The starting design is a helical minibinder of 94 residues, modelled against an HTH luxR-type domain-containing protein from Tessaracoccus. It sits with its third helix laid along the target. Every structure and every effect on binding discussed here is calculated, and none has been measured.

Target sequence: MGQRLARYPGLVVAPNPVAGGVDGALTRRQREVLQALAEGGTMADVARRLVVSTETVRSTAKAAYKRLGAGDRAGALAIARARGLI

Starting binder sequence: SRELIKILADIIRVLKILLRAKKVSKKKIKRFRKEILKKWEGSPNHEVQQILDSFIDLLDNIADNNGLSDKEARRRLREYLRAVERAYREVKSQ

The two are predicted to dock like this:
Amino acid sequence: MGQRLARYPGLVVAPNPVAGGVDGALTRRQREVLQALAEGGTMADVARRLVVSTETVRSTAKAAYKRLGAGDRAGALAIARARGLI
Amino acid sequence: SRELIKILADIIRVLKILLRAKKVSKKKIKRFRKEILKKWEGSPNHEVQQILDSFIDLLDNIADNNGLSDKEARRRLREYLRAVERAYREVKSQ
């Protein structure tokens, strides 16, 4: 179910990913959010688990996407897994 | 599911409005982001939450990208619209 929604068009892994010196660039909060998202949860699910607002989760995820050079959740998770960050 | 049909229809409506304008307006994107979240973020339906997350990602990807050309923004919106229209037809056919 969730995988099909992650395939929406217009978002691709950025052609210029974050440089290698940023392997430890994700904050602890960003990594926690990405790990929870990798487990299939919605932003609402992650917000409940971490006891924060959904907007906090969305802004944290967005910052993580930007750090990884990704445009969406699917791209960010693929990059994070490939680099061993999650 | 009636809730799925409703959120997909809302997304289609917003995308068509954004694409009908001469240029993609980041102000309108932020306004629609707020409108869609206000309407749907409280839904207990997990599939609705998944669709909502996907659409908000798209809107943020466009609105928060300072280097994104209008041509590229329109391309991304059109590609997403095609995908949502397909999903809408699939859900309605069930």

At one end of helix 3, the binder's His46 and Gln49 rest on target Thr42, His46 hydrogen-bonds to target Asp45, and Gln50 lies against target Leu5. In the middle, binder Asp53 hydrogen-bonds to the backbone of target Met43 and forms a salt bridge with target Arg58, while binder Asp57 hydrogen-bonds to the backbone of target Arg73. Farther along, the binder's Asp60 and Asp64 flank target Lys62, and its Asn61 meets target Gly71. From helix 2, binder Arg33 pairs with target Glu55, though it also lies near the like charge of Lys62.

Each mutant is built on the best design so far, the incumbent, and compared with it. Substitutions always refer to the binder.

Q50M, in helix 3, is computed to be favorable. The glutamine lies against target Leu5, whereas the methionine packs on target Thr42 and the binder shifts its pose. A flexible, nonpolar side chain can cover a threonine's methyl group without burying an amide, which may explain the gain, although the new pose could also contribute. This mutant becomes the incumbent.

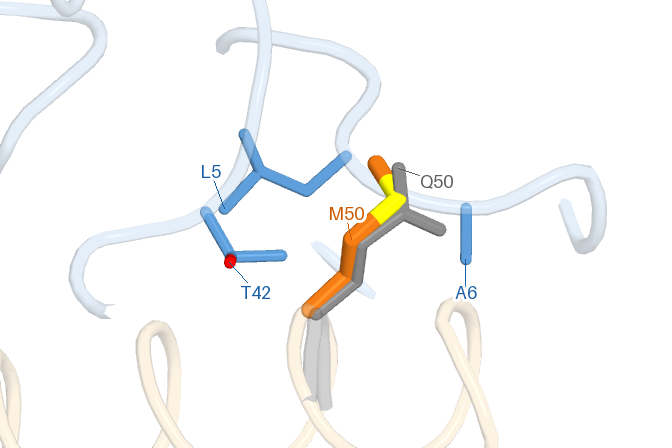
Q50M near target Leu5, Ala6 and Thr42, with the old binder laid onto the new pose, the old side chain in gray, the new one in orange and target residues in blue. Dashes in these pictures mark polar contacts in a single prediction; the text counts only contacts that most of the models share.

L37E, in helix 2, is computed to be strongly unfavorable. The leucine only grazes target Glu55 and Arg58, and the glutamate gains a salt bridge with Arg58. Elsewhere, however, binder Arg33 loses its bridge to Glu55, Asp57 comes away from target Tyr65, and Asn61 loses its hydrogen bond to target Gly71. An acid placed so near Glu55 plausibly disturbs the existing network of charges by more than the new pair is worth. Leu37 stays.

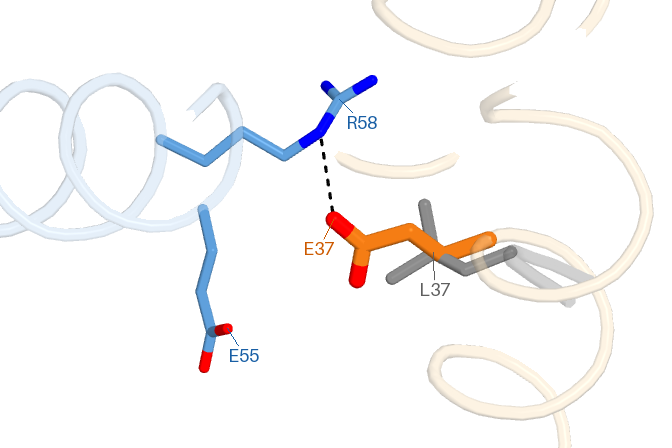
L37E beside target Glu55 and Arg58.

The helix 3 mutant I51A is computed to be favorable. Isoleucine packs against target Leu11, while alanine has no stable contact with the target. The pose shifts, and binder Asn61 stops packing on target Gly71. Lost contacts do not explain an improvement, but perhaps removing a bulky, branched side chain lets the binder settle better overall. Ala51 is carried forward with Met50.

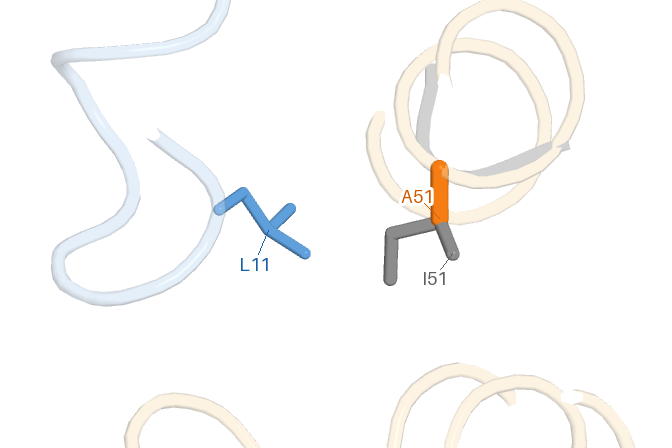
I51A beside target Leu11.

Together, V84A+E90H in helix 4 are computed to be favorable. Neither original residue holds a contact with the target. Now Ala84 brushes target Leu11 and His90 packs on target Pro9, both in a loop near the target's N terminus. A flat ring is a good partner for proline, and a smaller residue at 84 may let the helix approach, but their shares of the gain cannot be separated. Both join the incumbent.

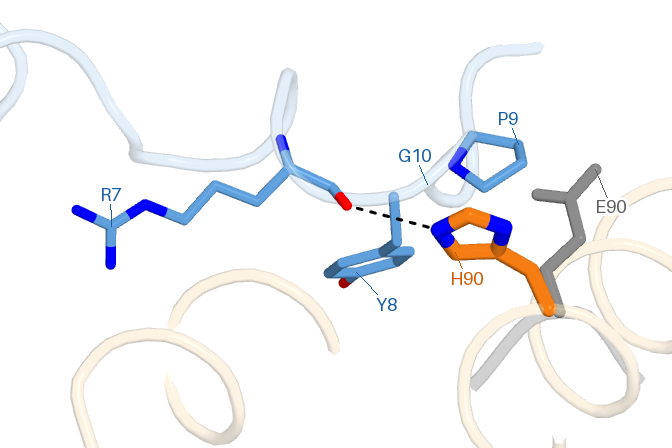
E90H beside target Arg7, Tyr8, Pro9 and Gly10.

D60Y, in helix 3, is computed to be very unfavorable. By this stage the aspartate both packs on target Lys62 and forms a salt bridge with it. Tyrosine keeps the packing but has no charge to offer. The binder also loses the Arg33 bridge to target Glu55, the Met50 contact with target Thr42 and the Asp57 hydrogen bond to target Tyr65. A short acid seems to suit this spot better than a large ring, and Asp60 is kept.

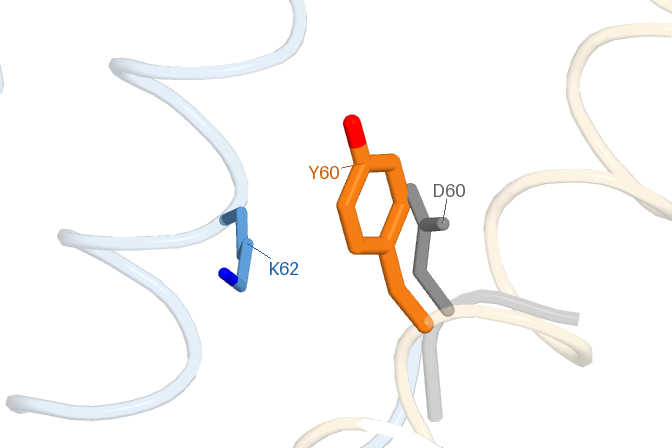
D60Y next to target Lys62.

For Q49E, also in helix 3, the change is computed to be unfavorable. Both side chains pack on target Thr42, but binder Ile56 loses its contact with target Arg58. The two residues have nearly the same shape, so charge is the likely cause: the glutamate gains no salt bridge to repay the cost of partial burial. The incumbent keeps Gln49.

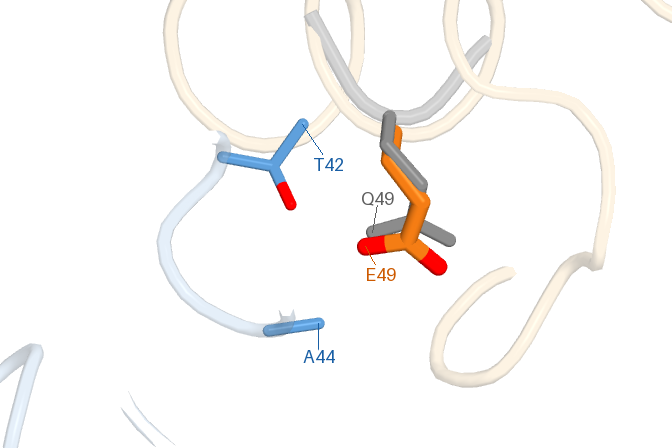
Q49E near target Thr42 and Ala44.

E47P+H90S, in helices 3 and 4, is computed to be unfavorable by a wide margin. Glu47 lightly touches target Arg4, Arg7 and Tyr8, and His90 rests on target Pro9. Neither replacement keeps a lasting contact, and binder Asp57 loses its hydrogen bond to target Tyr65. Proline may distort the start of helix 3, and serine may be too small to reach Pro9, so either could be responsible. Neither is retained.

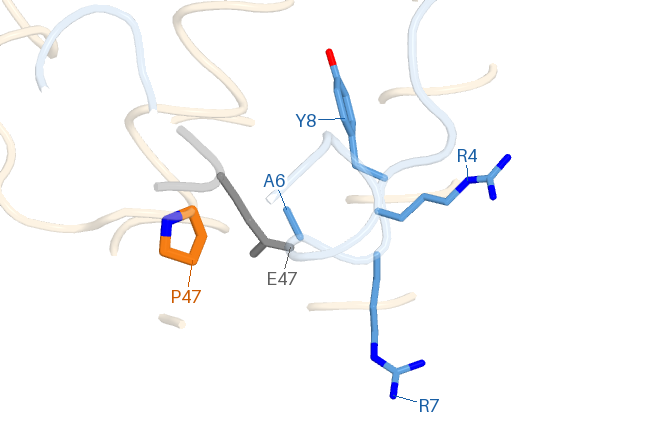
E47P near target Arg4, Ala6, Arg7 and Tyr8.

The pair R33A+H90K, in helices 2 and 4, is computed to be highly unfavorable. Alanine removes the repulsion from target Lys62 but also the salt bridge to target Glu55, and lysine does not take over the histidine's contact with target Pro9. Binder Leu37 now packs on target Arg58 and Asn61 on target Gly71, while Ile56 leaves Arg58 and Asp57 leaves target Tyr65. Giving up contacts on both sides of helix 3 probably unsettles the interface, though the cost cannot be assigned to one substitution. The incumbent stands.

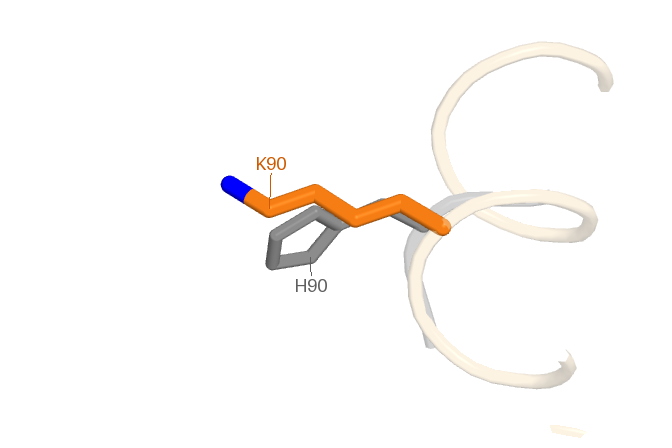
H90K, with the old binder laid onto the new pose and no target residue close enough to be drawn.

V91R, near the end of helix 4, is computed to be essentially neutral. Neither valine nor arginine engages the target consistently, which probably explains why so large a change in size and charge matters so little. Val91 remains.

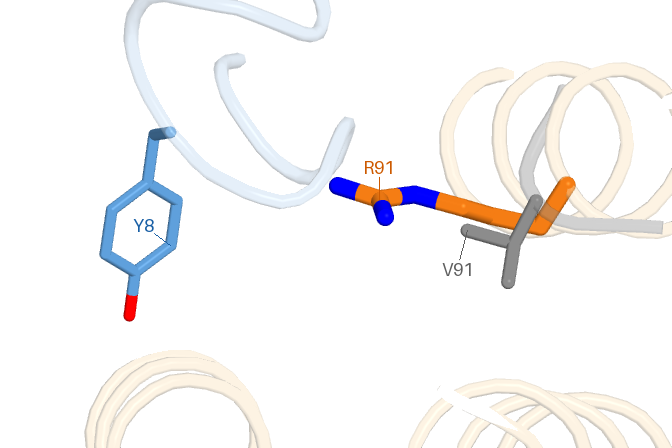
V91R in the vicinity of target Tyr8.

D53M+E79Q, in helices 3 and 4, is computed to be severely unfavorable. No reliable pose emerges, so the new contacts are unknown. Asp53 ordinarily packs on target Met43, hydrogen-bonds to its backbone and pairs with target Arg58, and methionine cannot reproduce those polar interactions. Glu79 only skims target Val13 and Asn16. That makes position 53 the likelier culprit, although it is not changed alone. Both substitutions are dropped.

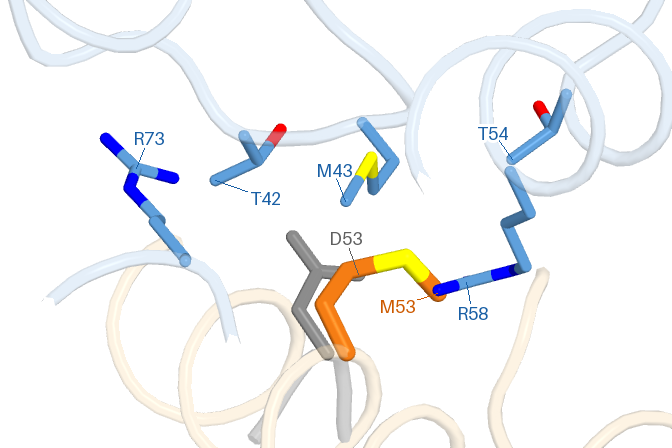
D53M among target Thr42, Met43, Thr54, Arg58 and Arg73, with the mutant laid onto the incumbent's pose.

In helix 4, R76M is computed to be unfavorable. Arginine packs on target Asn16, whereas methionine lies against target Val12 in a shifted pose. Binder Asn61 regains its packing on target Gly71, but Met50 comes off target Thr42. The long, polar-tipped arginine may suit this part of the loop better and help hold the binder in register. Arg76 is kept.

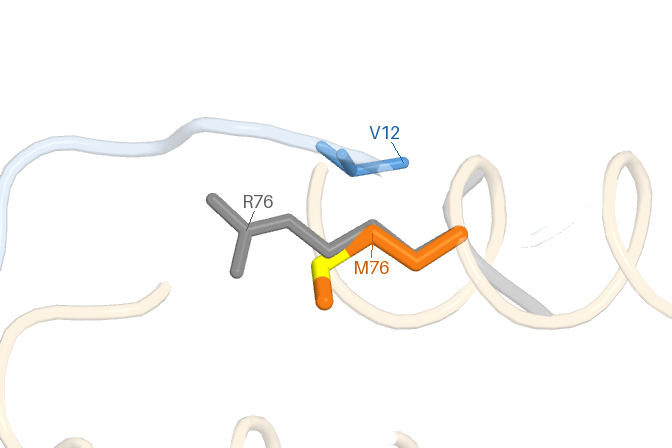
R76M beside target Val12, with the old binder laid onto the new pose.

The helix 3 pair D53S+D60E is computed to be strongly unfavorable. Here too the binder cannot be placed with confidence. Serine lacks the charge with which Asp53 engages target Arg58, while glutamate keeps the charge facing target Lys62 but carries it one carbon farther out. Both mutants that replace Asp53 lose a dependable pose, which suggests that it is an anchor, but the longer acid at 60 may share the blame. Both aspartates stay.

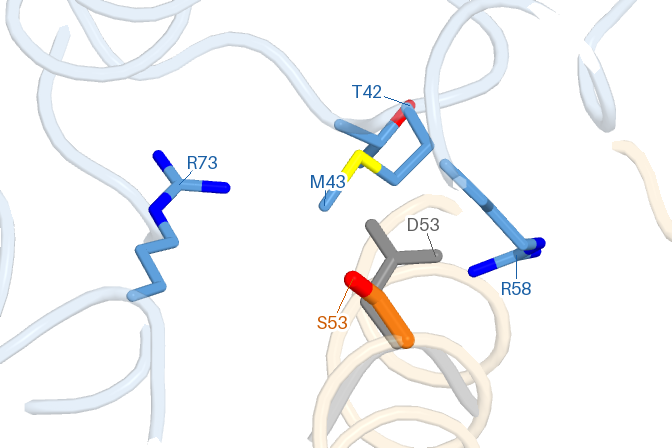
D53S among target Thr42, Met43, Arg58 and Arg73, with the mutant laid onto the incumbent's pose.

I11L, in helix 1, is computed to make no real difference. Neither side chain keeps a contact with the target, and exchanging these hydrophobic isomers presumably leaves the binder's own packing much as it was. The incumbent retains Ile11.

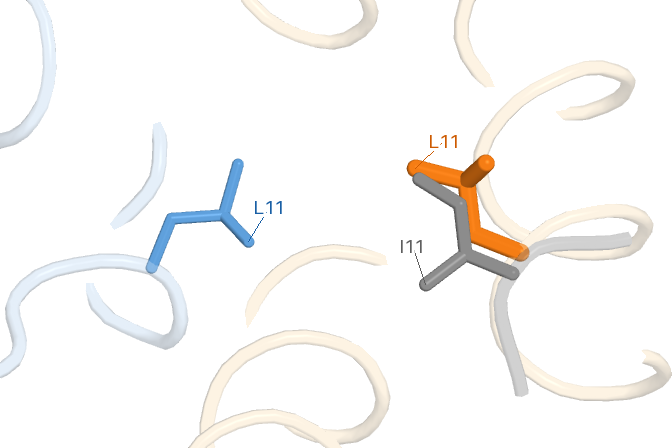
Binder substitution I11L near the target's own Leu11.

L37D+Y80V, in helices 2 and 4, is computed to be very unfavorable. Asp37 forms a salt bridge with target Arg58 but sits close to the like charge of target Glu55. Tyr80 covers target Leu11 and Val13, whereas the smaller valine hardly reaches Leu11. The pose shifts, and binder Asp57 loses its hydrogen bond to target Tyr65. The result echoes L37E, although lost hydrophobic packing at 80 could matter as much. Neither substitution is carried forward.

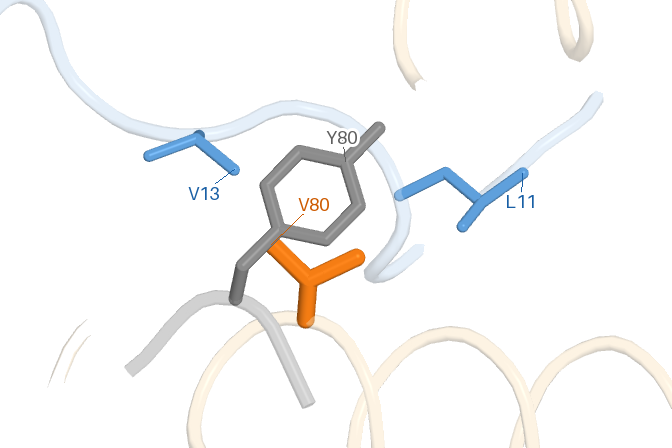
Y80V beside target Leu11 and Val13.

R76H, in helix 4, is computed to be unfavorable. Arginine's packing on target Asn16 gives way to glancing contacts with target Pro15, Asn16 and Pro17, and binder Asn61 again packs on target Gly71. Neither histidine nor methionine maintains close contact with Asn16, so arginine's reach or charge is probably what counts. Arg76 stays.

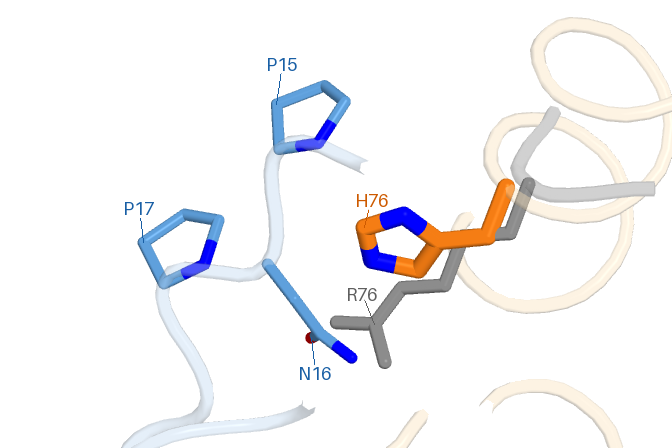
R76H near target Pro15, Asn16 and Pro17.

With A84F, in helix 4, the effect is computed to be unfavorable. Alanine just touches target Leu11, while phenylalanine packs on target Tyr8 and Pro9. As the pose shifts, binder Met50 gains contact with Tyr8 and Ser54 hydrogen-bonds to the Pro9 backbone. However, binder Asp57 loses its hydrogen bond to target Tyr65 and its packing on target Asp72. The ring seems to win local contacts by levering helix 3 out of position. Ala84 is retained.

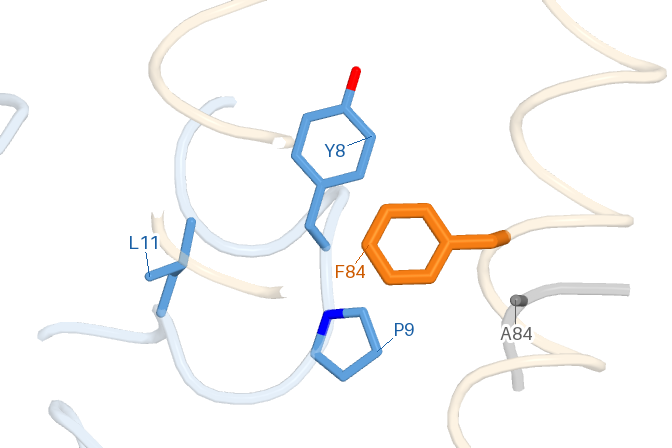
A84F near target Tyr8, Pro9 and Leu11.

The best design overall carries Q50M+I51A+V84A+E90H. It is computed to be far more favorable than the start, and its interface is predicted with confidence.

Final binder sequence: SRELIKILADIIRVLKILLRAKKVSKKKIKRFRKEILKKWEGSPNHEVQMALDSFIDLLDNIADNNGLSDKEARRRLREYLRAAERAYRHVKSQ

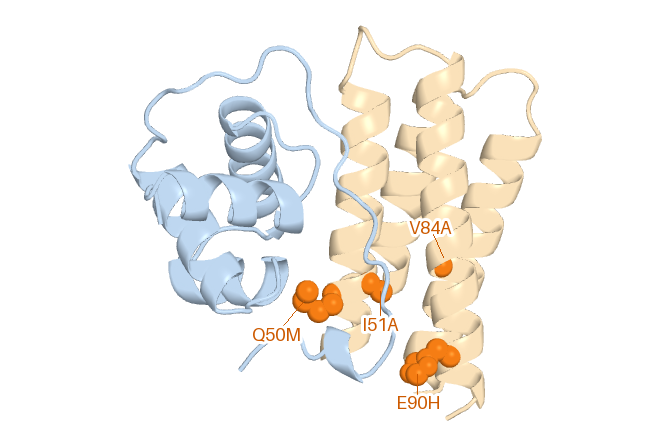
The whole final complex, with the target in pale blue, the binder in pale orange and side chains that differ from the start as orange spheres.

Against this target, the predictions favor a binder with short acids along helix 3. Asp53 serves target Arg58 and the Met43 backbone, Asp57 serves target Tyr65 and the Arg73 backbone, and Asp60 and Asp64 pair with target Lys62. Around them, the binder's Arg33 bridges to target Glu55, Ile56 packs on target Arg58, and neutral Gln49 and nonpolar Met50 cover target Thr42.

The target's N-terminal loop appears to want nonpolar and ring-shaped partners. In the model, binder Leu4 and Ala87 meet target Tyr8, binder Leu8 and Tyr80 meet target Leu11, and binder His90 rests on target Pro9, with Arg76 reaching target Asn16. Small side chains are favored at binder positions 51 and 84, while 11 and 91 tolerate the replacements tried. The evidence for positions 33, 53, 80 and 90 comes only from paired substitutions, and Asp57 and Asp64 are never varied.

The predictions argue against acids at binder positions 37 and 49, large rings at 60 and 84, and methionine or histidine at 76. More broadly, they disfavor a new contact that comes at the expense of the polar network along helix 3.